Designing a minibinder for a bacterial PTS EIIB type-2 domain-containing protein

Target sequence: MAWEETPKPIFFERNTMSSIEAADVKKICLACEAGAGSSLMVKNSLIKKAKKAGLEVEIVHSPATQIPSDADIVVTHQGLAGVAKQSAPDNAVLIQYIMFMNDPSLNKLIKDLAEGNTITST

Starting binder: DNGLIRLFINWLKRMFGPGLNAEFERAERTLIRIAREVEDPREFKRRFARLARRMVRRVVAKGAASEKRAREILEDGMEVFADVIIELRNN

Modelled complex:
Amino acid sequence: MAWEETPKPIFFERNTMSSIEAADVKKICLACEAGAGSSLMVKNSLIKKAKKAGLEVEIVHSPATQIPSDADIVVTHQGLAGVAKQSAPDNAVLIQYIMFMNDPSLNKLIKDLAEGNTITST
Amino acid sequence: DNGLIRLFINWLKRMFGPGLNAEFERAERTLIRIAREVEDPREFKRRFARLARRMVRRVVAKGAASEKRAREILEDGMEVFADVIIELRNN
Repeated sequence: MAWEETPKPIFFERNTMSSIEAADVKKICLACEAGAGSSLMVKNSLIKKAKKAGLEVEIVHSPATQIPSDADIVVTHQGLAGVAKQSAPDNAVLIQYIMFMNDPSLNKLIKDLAEGNTITST
Repeated sequence: DNGLIRLFINWLKRMFGPGLNAEFERAERTLIRIAREVEDPREFKRRFARLARRMVRRVVAKGAASEKRAREILEDGMEVFADVIIELRNN
């Protein structure tokens, strides 16, 4: 009896977070819903910021149901995160945004890529 | 596309507050006219940039943002928006 300790509380939040080093990132996929012009705003903004930061990453745009198997980072609106998680490669890092322009998570992504930091799913 | 213009204008209204709604509604009508009437991509981008600069002056005059912040939102945002509209036209 004394050696059988009670397990940890039944509540245990499992925060499965993928991460990747900036130097290993080659392809970023913007996962979108079909026909969404706002996702083109996000794509074009990311490309401009990456270019300004001197980054050598490929940025592609795909439906959230058809994410390329070689995507290292998947960027998606938080409302599509569930769909994107089902379609994304198992080890891909997921970055969720709220604002189609000047989003803090996307700005942090570009900064971390430029600085050689570890990038963790949001 | 008029839906995307509305989305962009609504975003600008949120960034600067309701005191500038009338100014952004006029800007919306101007963007719709440019998108309808101007085919040349270079002239298109020039007109979008000119409108952005005008709106920066109005935002600053109303005290709704610093000049630096107004330029970041309006000039950079309008440049991205113009490139997206041109991209959509080429599809």

All structures and binding effects here come from computer modelling, not measurement.

Problem: How does the starting binder respond to Trp11Leu in helix 1, with Phe81Tyr and Val84Pro in helix 4?

Solution: Predicted binding is much weaker, and no reliable complex emerges. Originally, Trp11 rests on target Phe100 and Met101, Phe81 on Met41, and Val84 on Leu40, Met41 and Asn44. Proline may disrupt helix 4, though the three effects cannot be separated.

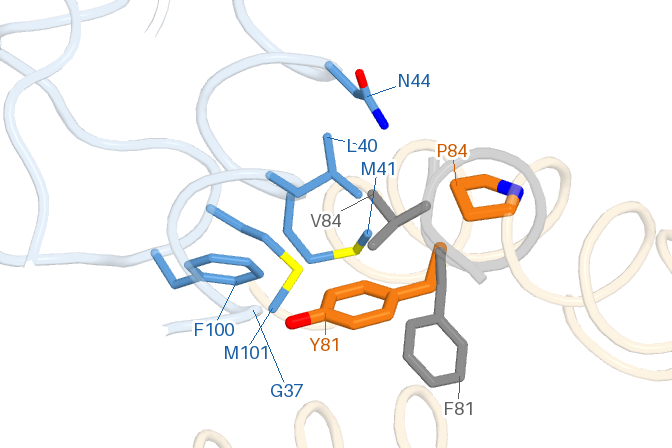
Val84Pro and Phe81Tyr near Leu40, Met41 and Asn44, with old side chains gray, new ones orange and target residues blue. Only one of the repeated predictions is pictured each time, with dashes for its possible hydrogen bonds; only those that persist from model to model count as bonds in the text.

Problem: What about Leu4Pro in helix 1 and Val80Thr in helix 4?

Solution: Predicted affinity falls sharply. Pro4 loses leucine's contact with target Gly37. Val80 touches target Met41, Asn44, Ser45 and Met101, whereas threonine, similar in shape but polar, keeps only Asn44.

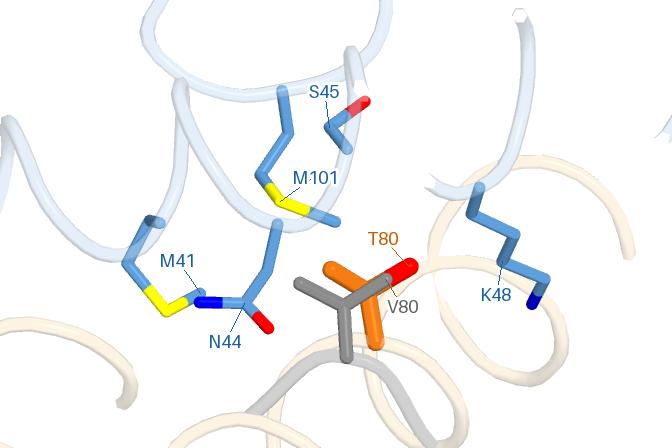
Val80Thr beside target Met41, Asn44, Ser45 and Met101.

Problem: Still working from the start, what do Trp11Arg, Glu79Asp and Val84Thr do?

Solution: Predicted binding is stronger, and this variant becomes the current lead. Arg11 keeps tryptophan's contacts, adds target Met99 and hydrogen-bonds to the Met101 backbone, a role suited to a long chain with a polar tip. Asp79 preserves the salt bridge to target Lys48. Thr84 still packs against target Leu40 and Met41 while hydrogen-bonding to Asn44. Binder Met15 also reaches target Asn102. The new hydrogen bonds plausibly help, but no mutation is tested alone.

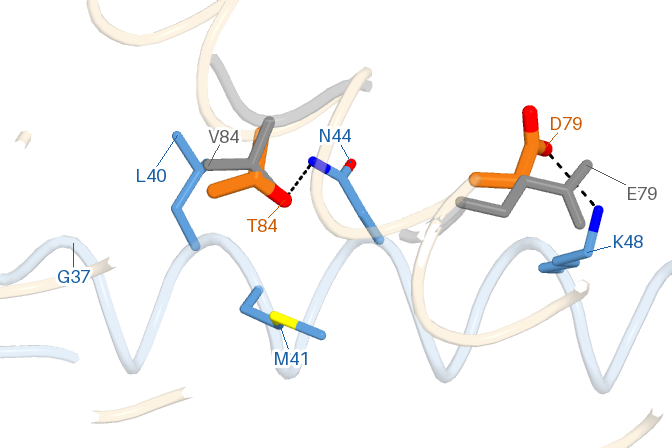
Val84Thr and Glu79Asp with target Leu40, Met41, Asn44 and Lys48.

Problem: How does the current lead take Leu4Gly, Arg11Phe and Phe81Tyr?

Solution: By the model, it is less likely to bind. Gly4 has no side chain to cover target Gly37. Phe11 touches target Phe100 and Met101 but gives up Met99 and the backbone hydrogen bond, which its ring cannot donate. Tyr81 keeps phenylalanine's contact with target Met41.

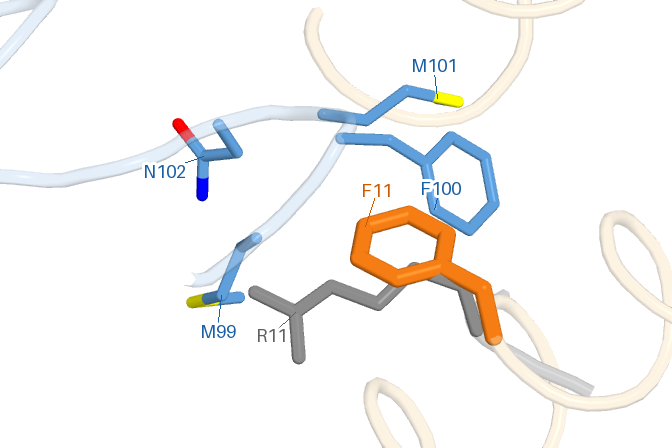
Arg11Phe against the target loop from Met99 to Asn102.

Problem: What follows from Arg69Lys and Glu87Arg, both in helix 4?

Solution: Predicted affinity is far lower. Glu87 pairs with target Lys43, hydrogen-bonds to Asn44 and touches Leu40. Arginine loses all this and puts a positive charge beside Lys43, probably repelling it. Lys69 forfeits only a glancing contact with target Asn102.

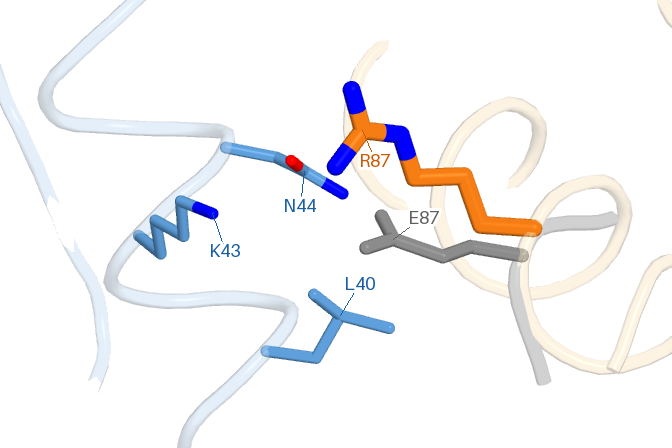
Glu87Arg near target Leu40, Lys43 and Asn44.

Problem: Are Leu4Arg and Asp79Ile tolerated?

Solution: Predicted binding weakens greatly. Arg4 only grazes target Gly37, where leucine sits snugly. Uncharged Ile79 cannot keep aspartate's salt bridge to target Lys48, so both mutated positions give something up.

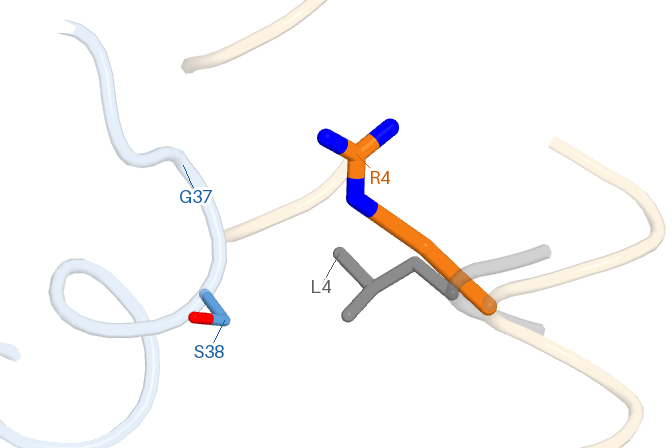
Leu4Arg beside target Gly37 and Ser38.

Problem: What happens with Leu7Ile in helix 1 and Phe81Asp in helix 4?

Solution: The variant is much less likely to bind, by the model. Ile7 keeps leucine's contact with target Phe100, but Asp81 scarcely reaches Met41, whose nonpolar side chain is a poor partner for a charge. Binder Phe8 also leaves Met41, and Arg11 loses its backbone hydrogen bond.

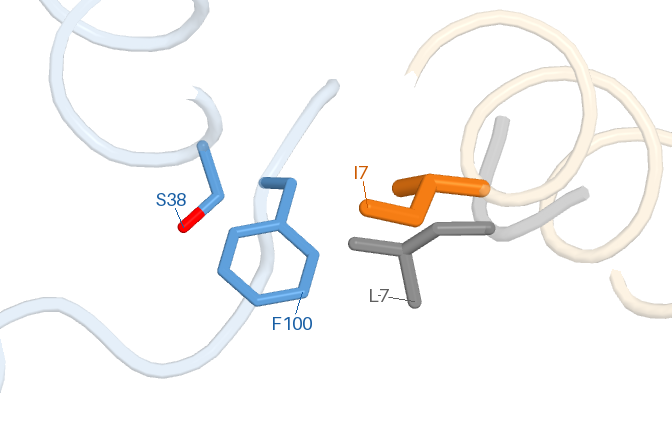
Leu7Ile near target Ser38 and Phe100.

Problem: How does the combination of Arg11Phe, Thr84Tyr and Glu87Asp fare?

Solution: Predicted affinity drops steeply, with no dependable binding arrangement to inspect. Phenylalanine cannot supply Arg11's hydrogen bond, tyrosine may be too large for threonine's place against target Leu40 and Met41, and aspartate may fall short of Lys43.

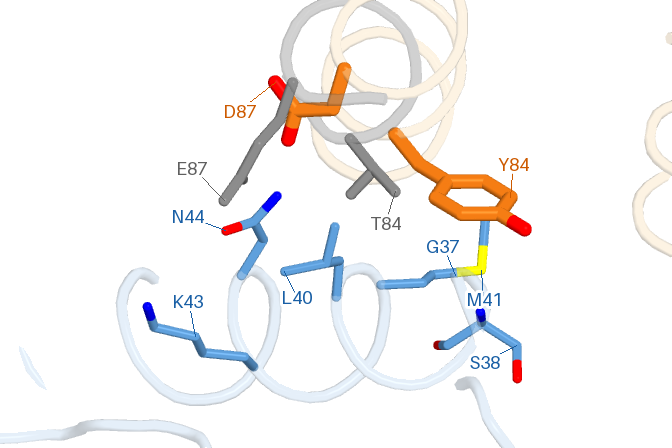
Thr84Tyr and Glu87Asp with target Leu40, Met41, Lys43 and Asn44.

Problem: What comes of Phe8Trp in helix 1, with Asp76Glu and Gly77His in helix 4?

Solution: Binding is predicted to be far weaker. Trp8 adds target Phe100 to phenylalanine's contacts with Met41 and Met101, and His77 presses on Met101, which glycine only brushes. Glu76 keeps the salt bridge to target Lys52 but leaves Lys48, and binder Arg11 loses its backbone hydrogen bond. The contacts do not fully explain so large a drop.

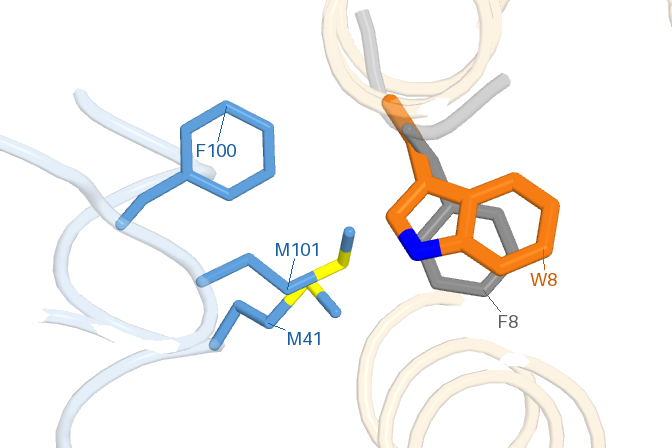
Phe8Trp among target Met41, Phe100 and Met101.

Problem: What if tryptophan returns through Arg11Trp, alongside Asp79Phe and Val80Leu?

Solution: Predicted affinity is much lower. Trp11 loses target Met99 and the backbone hydrogen bond. Phe79 drops the salt bridge to target Lys48, Leu80 no longer touches that lysine, and binder Asp76 leaves both Lys48 and Lys52. Stripping these lysines of their acidic partners is probably costly.

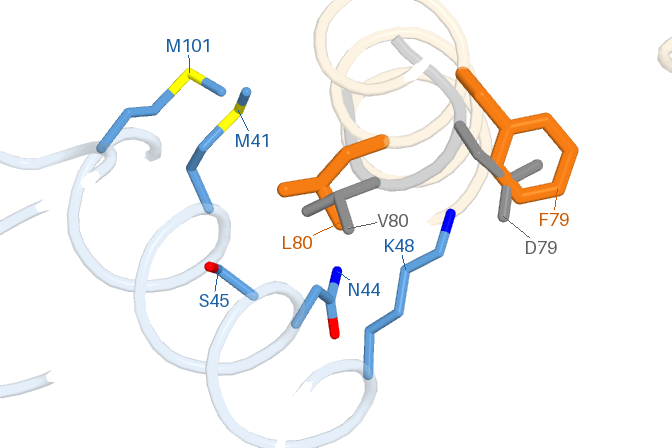
Val80Leu and Asp79Phe near target Met41, Asn44, Ser45 and Lys48.

Problem: Where do Leu7Met and Glu87Gln leave the design?

Solution: Predicted binding is essentially unchanged, and the current lead stays. Met7 rests on target Phe100 as leucine does. Gln87 gives up target Leu40 and the Lys43 salt bridge but keeps the hydrogen bond to Asn44. The bridge may therefore be dispensable, unless methionine offsets its loss.

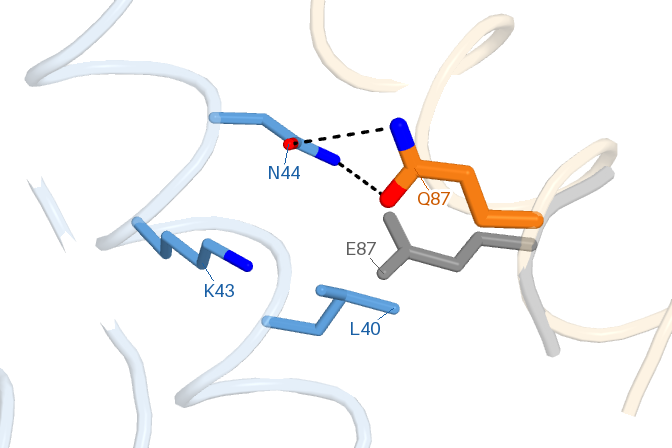
Glu87Gln beside target Leu40, Lys43 and Asn44.

Problem: What is the effect of Arg11Ile, Asp79Tyr and, late in helix 4, Leu88Ile?

Solution: The model makes binding much less likely. Ile11 lacks arginine's hydrogen bond and its reach to target Met99. Tyr79 lies against target Lys48 without pairing charges, although binder Asp76 takes up that bridge. Ile88 only skims target Leu40, whereas leucine covers it and Gly37.

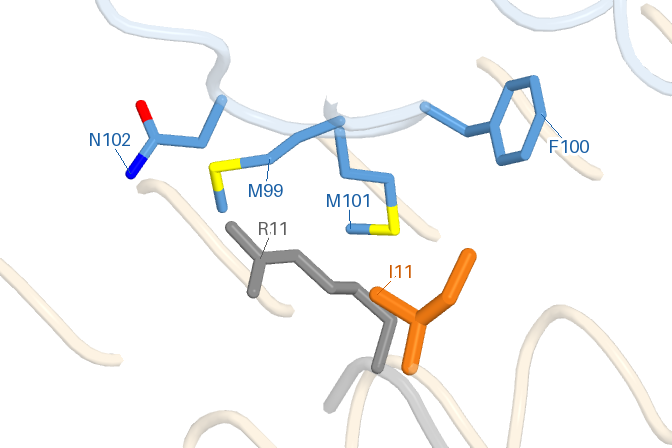
Arg11Ile facing target Met99, Phe100 and Met101.

Problem: Do the modest changes Val80Ile and Thr84Val matter?

Solution: Predicted binding is weaker. Ile80 keeps all of valine's partners. Val84 still touches target Leu40, Met41 and Asn44, but has no hydroxyl to bond with Asn44, and binder Arg11 loses its hydrogen bond too. This suggests that threonine's hydroxyl is useful, though isoleucine's bulk could also contribute.

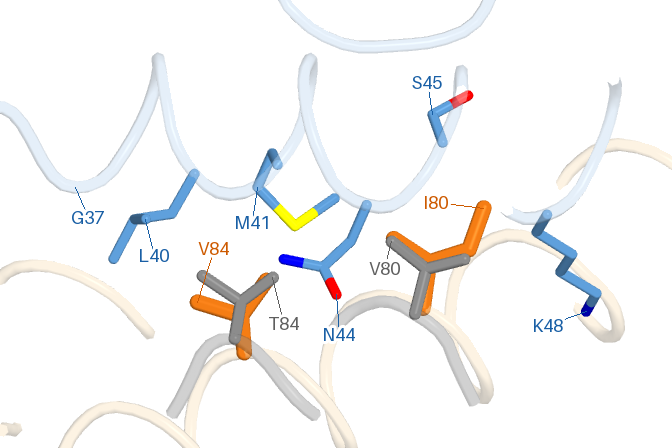
Val80Ile and Thr84Val with target Leu40, Met41, Asn44 and Ser45.

Problem: How do Leu12Val in helix 1, Asp76Gln and Leu88Glu perform together?

Solution: Predicted affinity declines sharply. Val12 loses a faint contact with target Met101. Neutral Gln76 gives up target Lys48 and the Lys52 salt bridge, while charged Glu88 hardly meets Gly37 and Leu40, a surface that seems to suit leucine. Binder Asp83 now pairs with target Lys48, but binder Lys45 brings a like charge close to it.

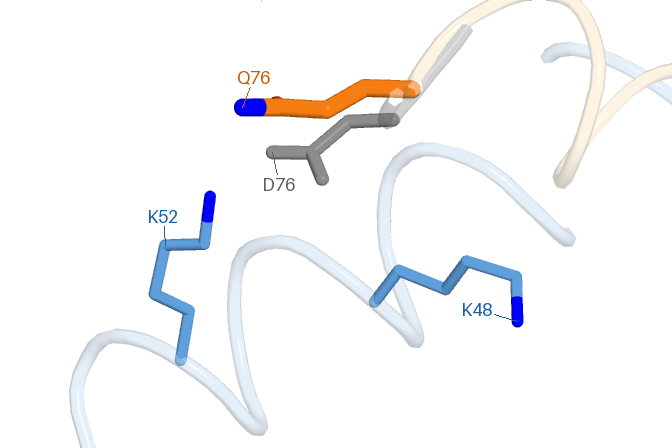
Asp76Gln near target Lys48 and Lys52.

Problem: What do Leu7Trp, Val80Tyr and Glu87Ser bring?

Solution: Predicted binding is far weaker, and the model finds no convincing placement. Large rings may not fit where Leu7 meets target Phe100, or where Val80 nestles against the target helix. Serine is probably too short for glutamate's bonds to target Lys43 and Asn44.

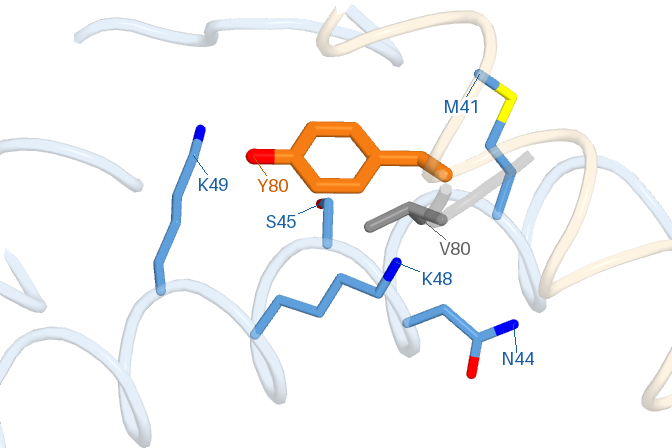
Val80Tyr beside target Met41, Asn44, Ser45 and Lys48.

Problem: What results from Arg11Leu and Met15Ala in helix 1, plus Asp76Glu?

Solution: The variant is far less likely to bind, by the model. Leu11 keeps target Phe100 and Met101 but loses Met99 and the hydrogen bond, and little Ala15 no longer reaches Asn102. Glu76 retains its charge, yet this time leaves both target Lys48 and Lys52 and just brushes Lys49.

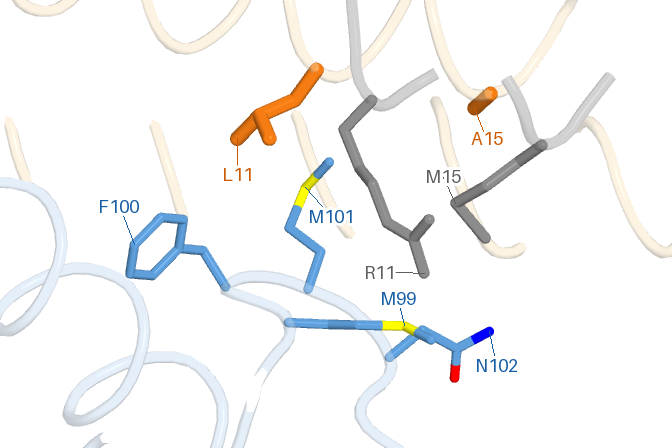
Arg11Leu and Met15Ala along the target loop from Met99 to Asn102.

Problem: What about Leu7Met again, now with Val59Ala in helix 3 and Gly77Asn?

Solution: Predicted affinity is higher, so all three mutations enter the current lead. Met7 stays on target Phe100, and position 59 has no lasting target contact before or after. Where glycine barely reaches the target, Asn77 packs against Met101 and hydrogen-bonds to Asn102. That may explain the gain, though it is not isolated. The gain comes despite Arg11 losing its backbone hydrogen bond.

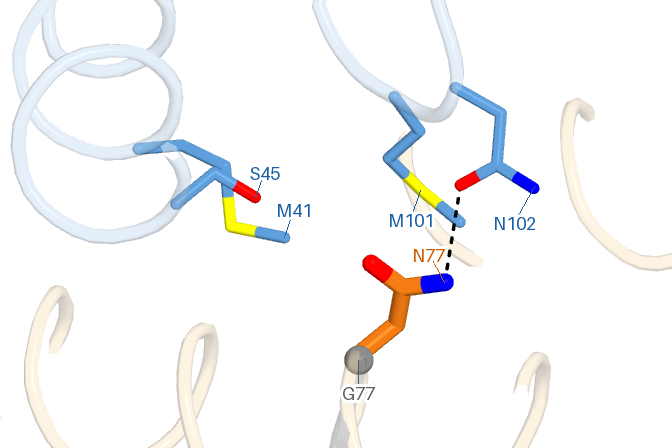
Gly77Asn near target Met41, Met101 and Asn102.

Problem: How does this lead respond to Leu12Gly, Asp76His and Glu87Asp?

Solution: Predicted binding weakens. Gly12 gives up leucine's packing on target Met101. His76 hydrogen-bonds to target Ser45 and touches Lys48 and Lys49, but loses the Lys52 salt bridge. Shorter Asp87 holds target Asn44 while missing Lys43 and Leu40. Binder Asn77 also loses its bond to target Asn102.

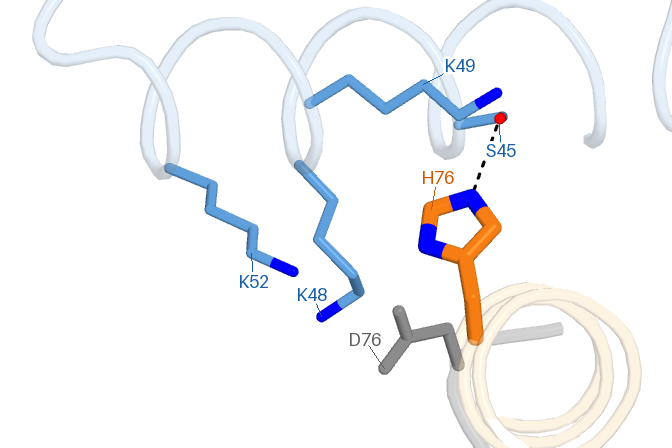
Asp76His among target Ser45, Lys48, Lys49 and Lys52.

Problem: What do Arg14Ser in helix 1 and Phe81Leu do?

Solution: Predicted binding is stronger, and the variant becomes the current lead. Position 14 has no persistent target contact either way, and Leu81 packs on target Met41 as phenylalanine does. Binder Arg11 regains its hydrogen bond to the target Met101 backbone. A subtle repacking is possible, but the mutated residues' own contacts do not explain the gain.

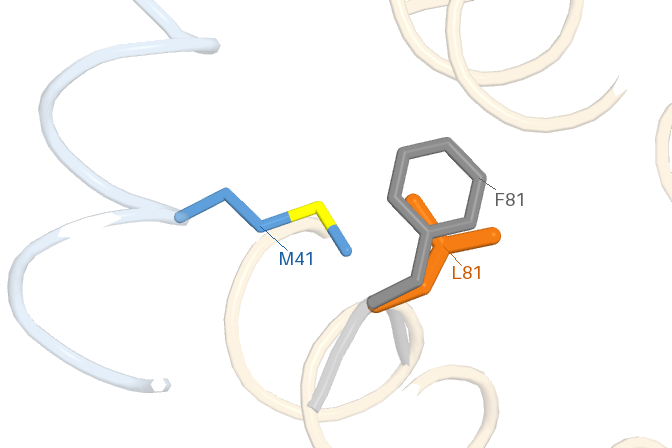
Phe81Leu against target Met41.

This last variant is the best overall, with a confidently modelled interface and far stronger predicted binding than the start. It carries Leu7Met, Trp11Arg, Arg14Ser, Val59Ala, Gly77Asn, Glu79Asp, Phe81Leu and Val84Thr.

Final binder: DNGLIRMFINRLKSMFGPGLNAEFERAERTLIRIAREVEDPREFKRRFARLARRMVRRAVAKGAASEKRAREILEDNMDVLADTIIELRNN

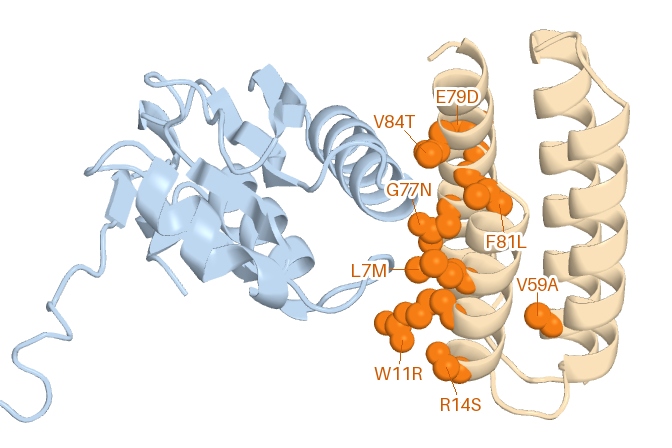
The final complex, with the target pale blue, the binder pale orange and side chains that differ from the start as orange spheres.

What does this target want? Along binder helix 1, the predictions favor nonpolar side chains: Leu4 over target Gly37 and Ser38, methionine or leucine at 7 on Phe100, Phe8 on Met41 and Met101, Leu12 on Met101 and Met15 on Asn102. They favor arginine at 11, which lies along the target loop and, in the final model, hydrogen-bonds to the backbones of Met101 and Asn102.

Along helix 4, they favor compact Val80 against the target helix, Leu81 on Met41, Leu88 on Gly37 and Leu40, and Asn77 against Met101. Polar partners complete the interface: Asp76 for target Lys52, Asp79 for Lys48, and Thr84 and Glu87 for Asn44, with glutamine apparently tolerated at 87.

Since mutations always come in groups, the cautions are inferences. The predictions disfavor proline in the contact helices, large rings at 7, 80 or 84, charges at 4, 81 or 88, a positive charge facing target Lys43, and removing the acids at 76 and 79.